# Fitting a nanobody to a HEAT repeat protein

A helical surface that mixes hydrophobic side chains with acids and bases poses a chemical problem: a binder must cover the greasy parts without burying charges unpartnered. Here that surface belongs to a HEAT repeat domain-containing protein from Rhodopirellula sp. SM50, and the binder is a 112-residue nanobody.

Target sequence: MFPVFFYFAFVRGEILKTHIQNLVKGDSKARIHALKCIESEGFVASVGNAAQRDERVIPAVVGALVEDKNPEVRSEAQATLVRLGSRTDNRSVFHRVIRDELKLHDEYDASAVNEVLQRIGPDPLEMD

Starting nanobody: EVQLVESGGGLVQAGGSLRLSCVASGIKNRPYVLAWYRQPPGNERDWVATIFSGFTFDADSVKGRFTVSRDNAKNTLYLQMNSLEPEDTATYYCWDQQRDIWGQGTLVTVSS

Every structure and binding outcome here is predicted rather than measured. Numbering is sequential along each chain and follows no antibody scheme. Each candidate edits the running best, initially the starting nanobody, which has no reliable placement on the target.

## Candidate 1: R30Y and Q97Y

This pair is flagged as probably binding more loosely than the running best. Tyrosines replace a CDR1 arginine and a CDR3 glutamine. Neither design docks convincingly, so contacts cannot explain the loss.

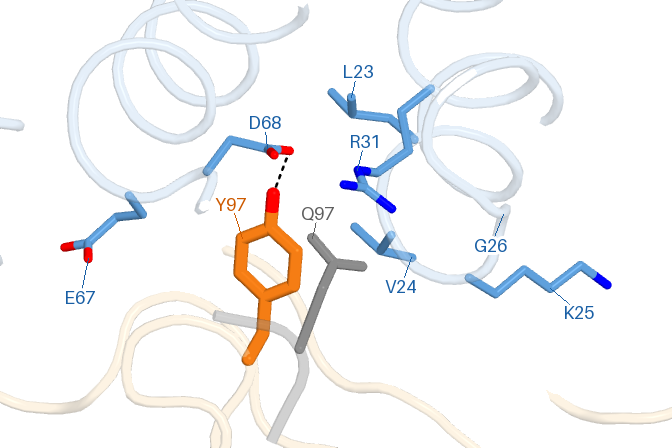
Q97Y with target V24, R31 and E67, showing the old side chain in gray, the new in orange and target residues in blue. Each close-up shows one of several predicted models, with close polar atoms joined by dashes; the discussion ignores those that don't recur across predictions.

## Candidate 2: Y32R

The Y32R change seems to hurt predicted binding. CDR1 trades an aromatic ring for a flexible cation, and the binder's placement stays uncertain.

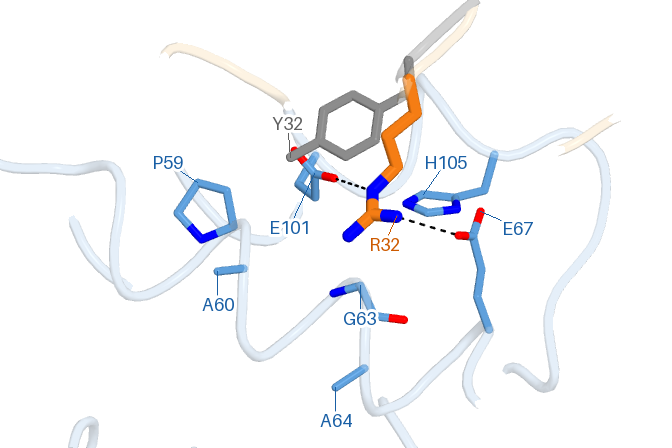
Y32R with target P59, E67 and E101, the old binder laid onto the new pose.

## Candidate 3: Y32M

With Y32M, computed binding comes out weaker than for the running best. Methionine is hydrophobic but lacks tyrosine's ring and hydroxyl. Either might matter, though there is no dependable pose to consult.

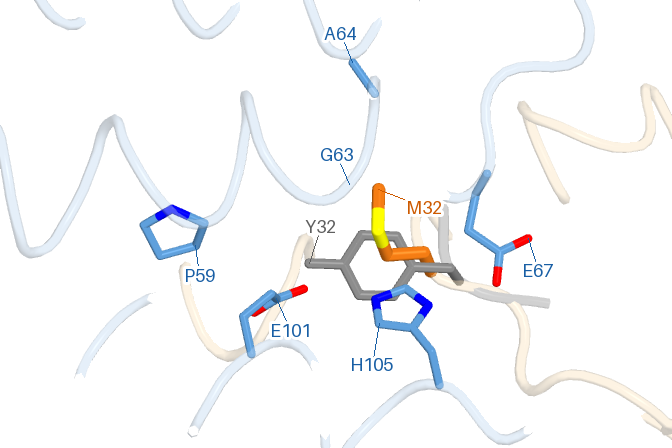
Y32M with target P59, G63 and H105.

## Candidate 4: Q97A

Introducing Q97A lowers the binder's predicted affinity. Trimming this CDR3 side chain to a methyl leaves the docking unresolved, and the starting design remains the running best.

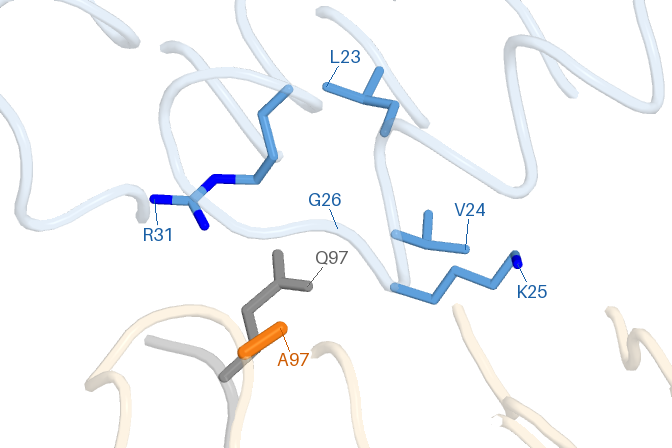
Q97A with target L23, V24 and R31.

## Candidate 5: F57I

Introduced into this binder, F57I is a large improvement for modelled binding. A well-defined pose appears, with I57 in CDR2 resting against target I20, Q21 and R56. The smaller, branched hydrocarbon plausibly fits this patch better than a broad ring. F57I is carried forward.

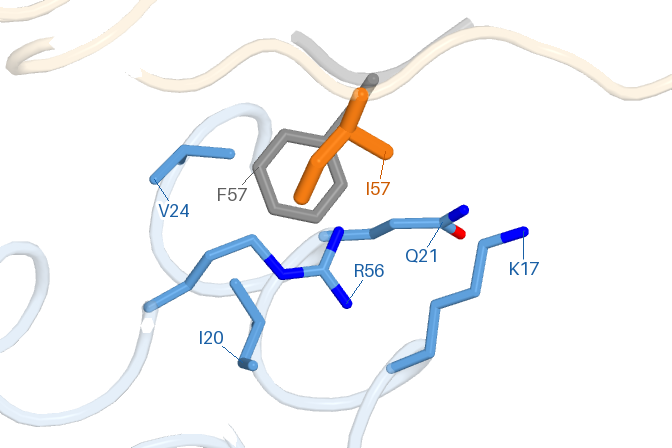
F57I with target I20, Q21 and R56.

## Candidate 6: G54R and Q98K

Following G54R and Q98K, the binder is expected to hold the target more tightly. In CDR2, R54 forms a salt bridge with target E55, where glycine has no lasting contact. In CDR3, K98 stays against target E67 and replaces glutamine's hydrogen bond with a salt bridge. Binder R30 also gains a hydrogen bond to the backbone of target L104.

Pairing cations with acids probably helps, although neither edit is tested alone. Both are carried forward.

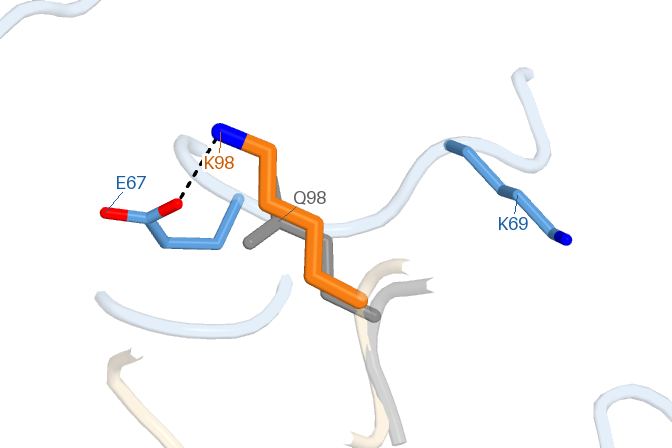
Q98K with target E67 and K69.

## Candidate 7: N29S and Q97R

This pair is predicted to be about indistinguishable from the running best. S29 touches target D106, as asparagine does. R97 hydrogen-bonds to the backbone of target L23, but brings positive charge near target R31, against which glutamine rests. Among other shifts, binder K98 loses its salt bridge. Gains and losses may cancel, and neither edit is kept.

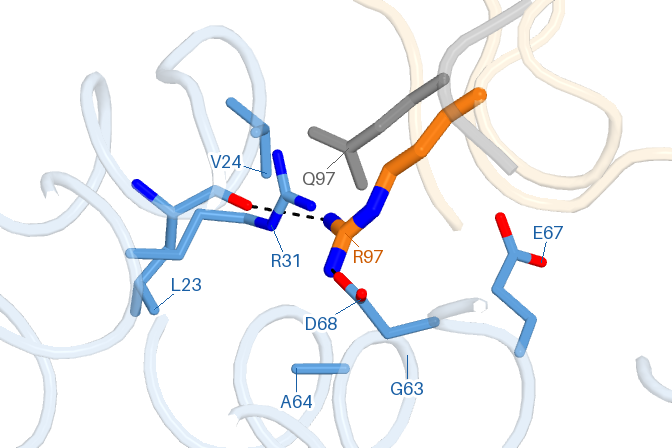
Q97R with target L23, R31 and E67.

## Candidate 8: F52S and F55Y

The F52S and F55Y changes seem to hurt predicted binding badly. In the running best, F52 lies against target V24, R56 and A60, and F55 against target E55, R56 and P59. The variant has no credible pose. Replacing a ring with small, polar serine could empty a hydrophobic contact, but this pair alone cannot assign blame.

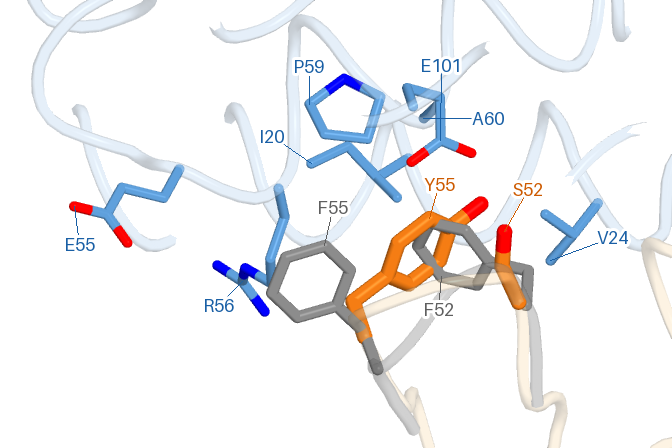
F52S and F55Y with target V24, R56, P59 and A60.

## Candidate 9: P31L and R99Y

With P31L and R99Y, computed binding comes out stronger than for the running best. Neither residue at binder position 31 steadily touches the target, and both at position 99 only graze target K69, so their own contacts do not explain the gain. Binder T50 acquires a hydrogen bond to the backbone of target V24, perhaps through a small shift in the loops. Both edits are carried forward.

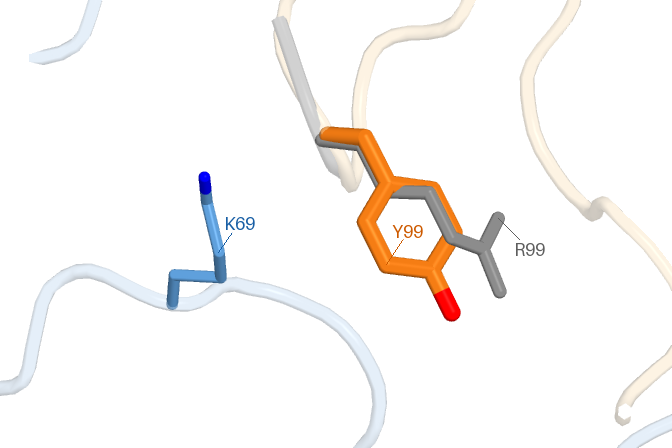
R99Y with target K69.

## Candidate 10: N29G and I57E

Introducing N29G and I57E lowers predicted affinity. Glycine gives up most of asparagine's contact with target D106 and E107. E57 still meets target I20 and Q21, adding a hydrogen bond to Q21 and a salt bridge with R56, while binder K98 loses its bridge to target E67. The new polar contacts apparently fail to repay the losses.

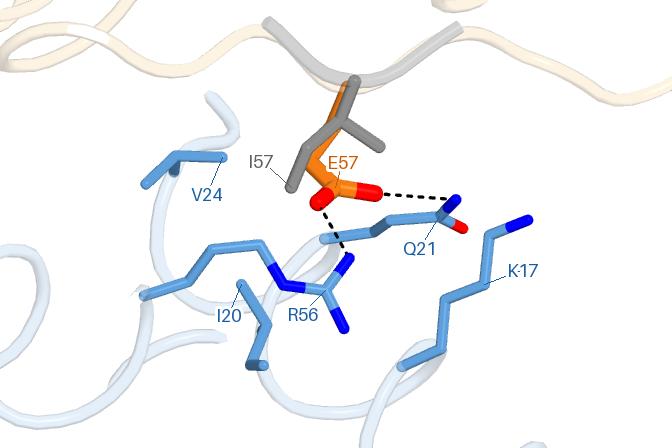
I57E with target I20, Q21 and R56.

## Candidate 11: T50N and K98E

Introduced together, T50N and K98E are a major setback for modelled binding. N50 preserves threonine's packing and hydrogen bond with target V24. E98, however, puts an acid beside target E67 in place of a salt bridge, and binder N29, R30 and W47 lose packing contacts. Charge repulsion is the likelier cause, though it is not isolated.

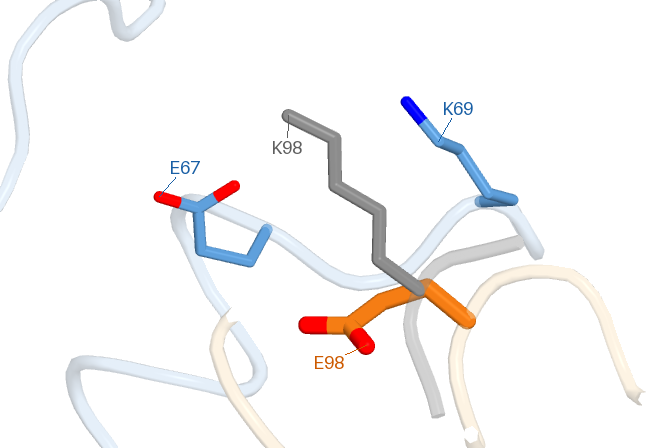
K98E with target E67 and K69.

## Candidate 12: Y32N and R54G

Following Y32N and R54G, the nanobody is expected to bind far less tightly. Y32 nestles against target G63, E67, E101 and H105, hydrogen-bonding to E101 and the backbone of P59. The shorter asparagine reaches only target H105. Glycine at 54 also removes the bridge to target E55, so either edit could contribute.

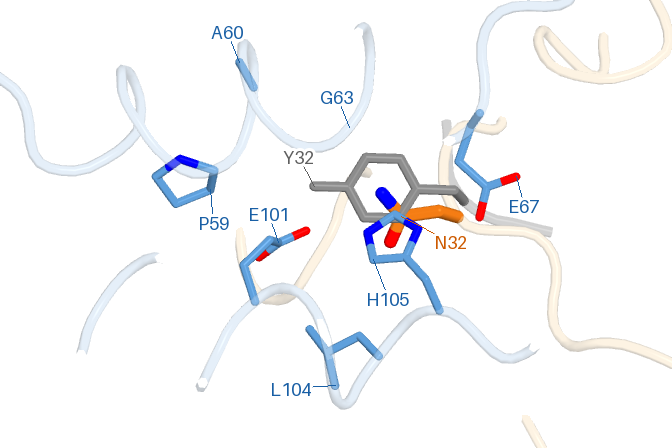
Y32N with target P59, E101 and H105.

## Candidate 13: Y32Q and F55D

This pair is flagged as probably much looser than the running best, with no settled pose predicted. Both aromatic rings disappear, and aspartate replaces a residue that lies against target E55. Lost packing and repulsion between acids are both reasonable suspects.

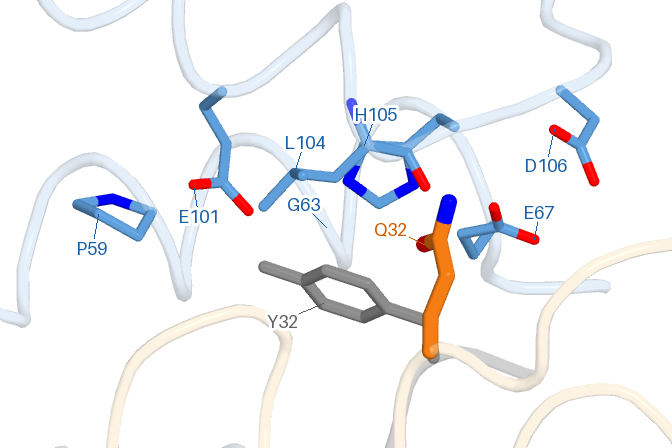
Y32Q with target P59, E101 and H105, the variant laid onto the earlier design's pose.

## Candidate 14: I57D

The I57D change seems to hurt computed binding. Aspartate gains a hydrogen bond to target Q21 and a salt bridge with target R56, but loses isoleucine's contact with target I20. This single edit suggests that well-fitted hydrocarbon is worth more here than charge pairing, perhaps because a carboxylate must shed water to enter the interface.

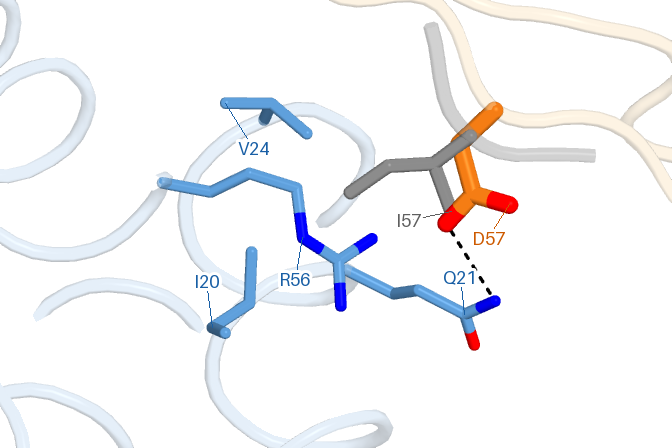
I57D with target I20, Q21 and R56.

## Candidate 15: Y32P and F52M

With Y32P and F52M, predicted binding comes out far weaker than for the running best. Proline keeps none of tyrosine's contacts and may distort CDR1. Methionine retains target A60 and reaches P59, but leaves V24 and R56. Again the loss accompanies the removal of aromatic rings, whose separate contributions are unknown.

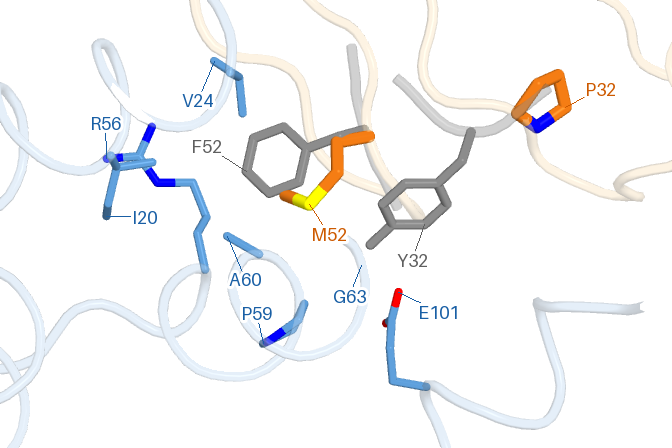
Y32P and F52M with target V24, P59, A60 and E101.

## Candidate 16: F55Y

Introducing F55Y keeps predicted affinity about level, and the edit is not retained. Tyrosine covers the same target residues as phenylalanine: E55, R56 and P59. That tolerance points to F52S as the main problem in candidate 8, although the two backgrounds differ at positions 31 and 99.

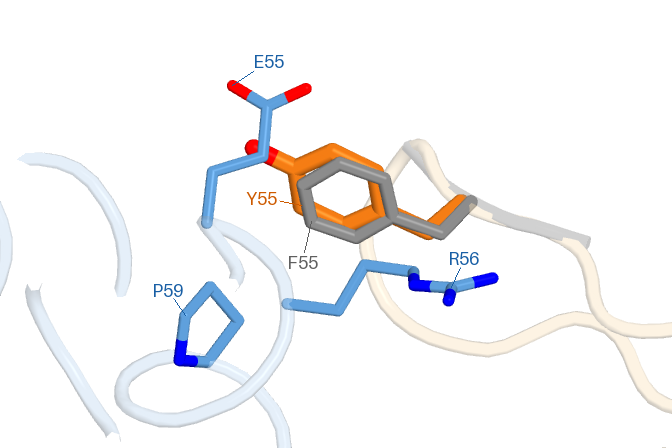
F55Y with target E55, R56 and P59.

## Candidate 17: T50M

Introduced into this binder, T50M is a setback for modelled binding. Methionine spreads across target Q21, V24 and K25 but loses threonine's hydrogen bond to the V24 backbone. Binder Y37 also loses its bond to the backbone of target K25. A compact, polar side chain seems better suited to this stretch of accessible backbone.

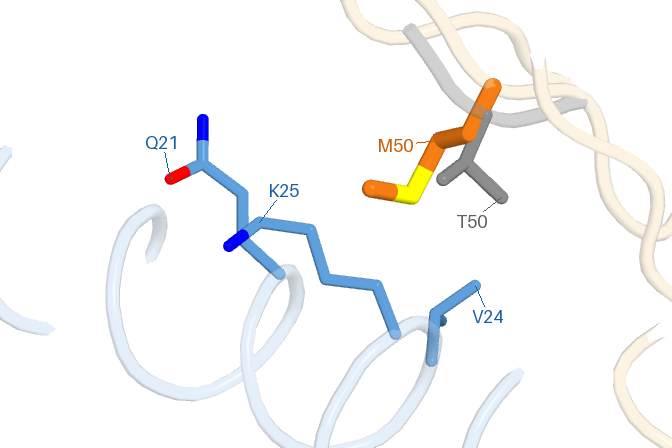
T50M with target Q21, V24 and K25.

## Candidate 18: R30G and F55R

Following R30G and F55R, the nanobody is expected to bind less tightly. G30 keeps a backbone hydrogen bond to target D106, but loses arginine's salt bridge there and its packing against target L104. R55 gives up target P59 and pairs with target E55, while binder R54 loses its bridge to that acid. The new bridge thus appears merely to replace an existing one.

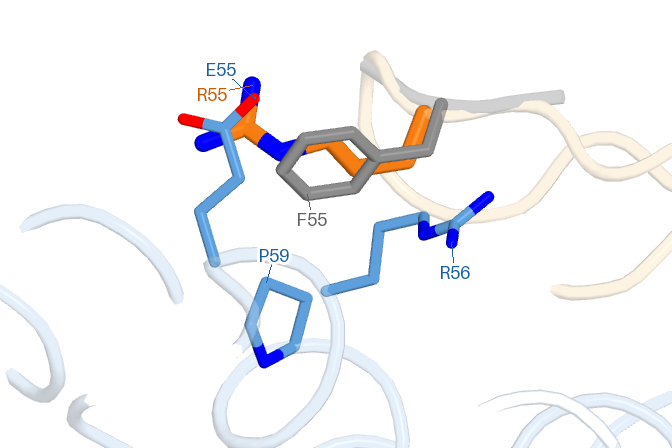
F55R with target E55, R56 and P59.

## Candidate 19: N29H and R54K

This pair is predicted to bind much like the running best. H29 keeps asparagine's contacts with target D106 and E107 and adds a hydrogen bond to E107. K54 loses the bridge to target E55 and only brushes target L104. The effects may offset each other, and neither edit is kept.

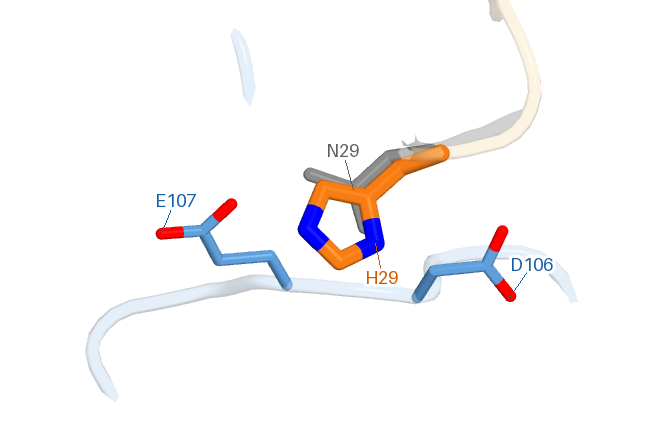
N29H with target D106 and E107.

## F57I, G54R, Q98K, P31L and R99Y together

The overall best is candidate 9, which carries these five edits. It has a confidently modelled interface and is predicted to bind far better than the start.

Final sequence: EVQLVESGGGLVQAGGSLRLSCVASGIKNRLYVLAWYRQPPGNERDWVATIFSRFTIDADSVKGRFTVSRDNAKNTLYLQMNSLEPEDTATYYCWDQKYDIWGQGTLVTVSS

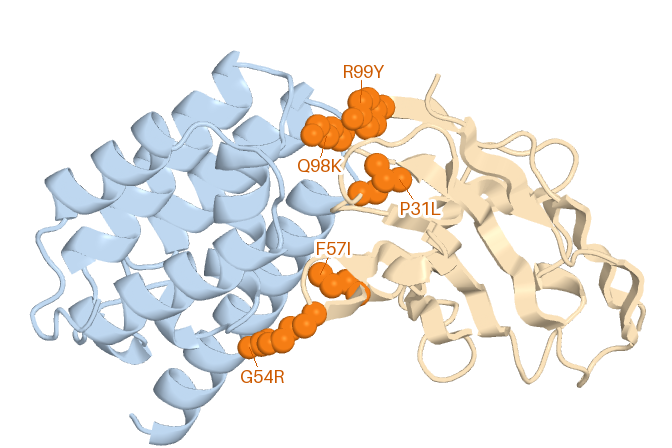
The whole final complex, with the target pale blue, the binder pale orange and side chains that differ from the start as orange spheres.

## What this target wants from a binder

The predictions favor an aromatic and hydrophobic center. Binder position 57 does best with isoleucine against target I20, Q21 and R56. Position 32 favors tyrosine, which combines broad packing with hydrogen bonds. Phenylalanine appears to suit position 52, over target V24 and A60, while position 55 accepts phenylalanine or tyrosine.

Around that center, they favor a small hydrogen-bonding residue such as threonine at 50, and cations facing the target's acids: binder R30 with D106, R54 with E55 and K98 with E67. The evidence for these charges comes from paired edits, so their individual value is less certain.

The predictions argue against removing the rings at 32, 52 and 55, placing phenylalanine or an acid at 57, putting methionine at 50, or setting an acid at 98 opposite target E67. They also caution against giving up well-fitted packing to gain a salt bridge.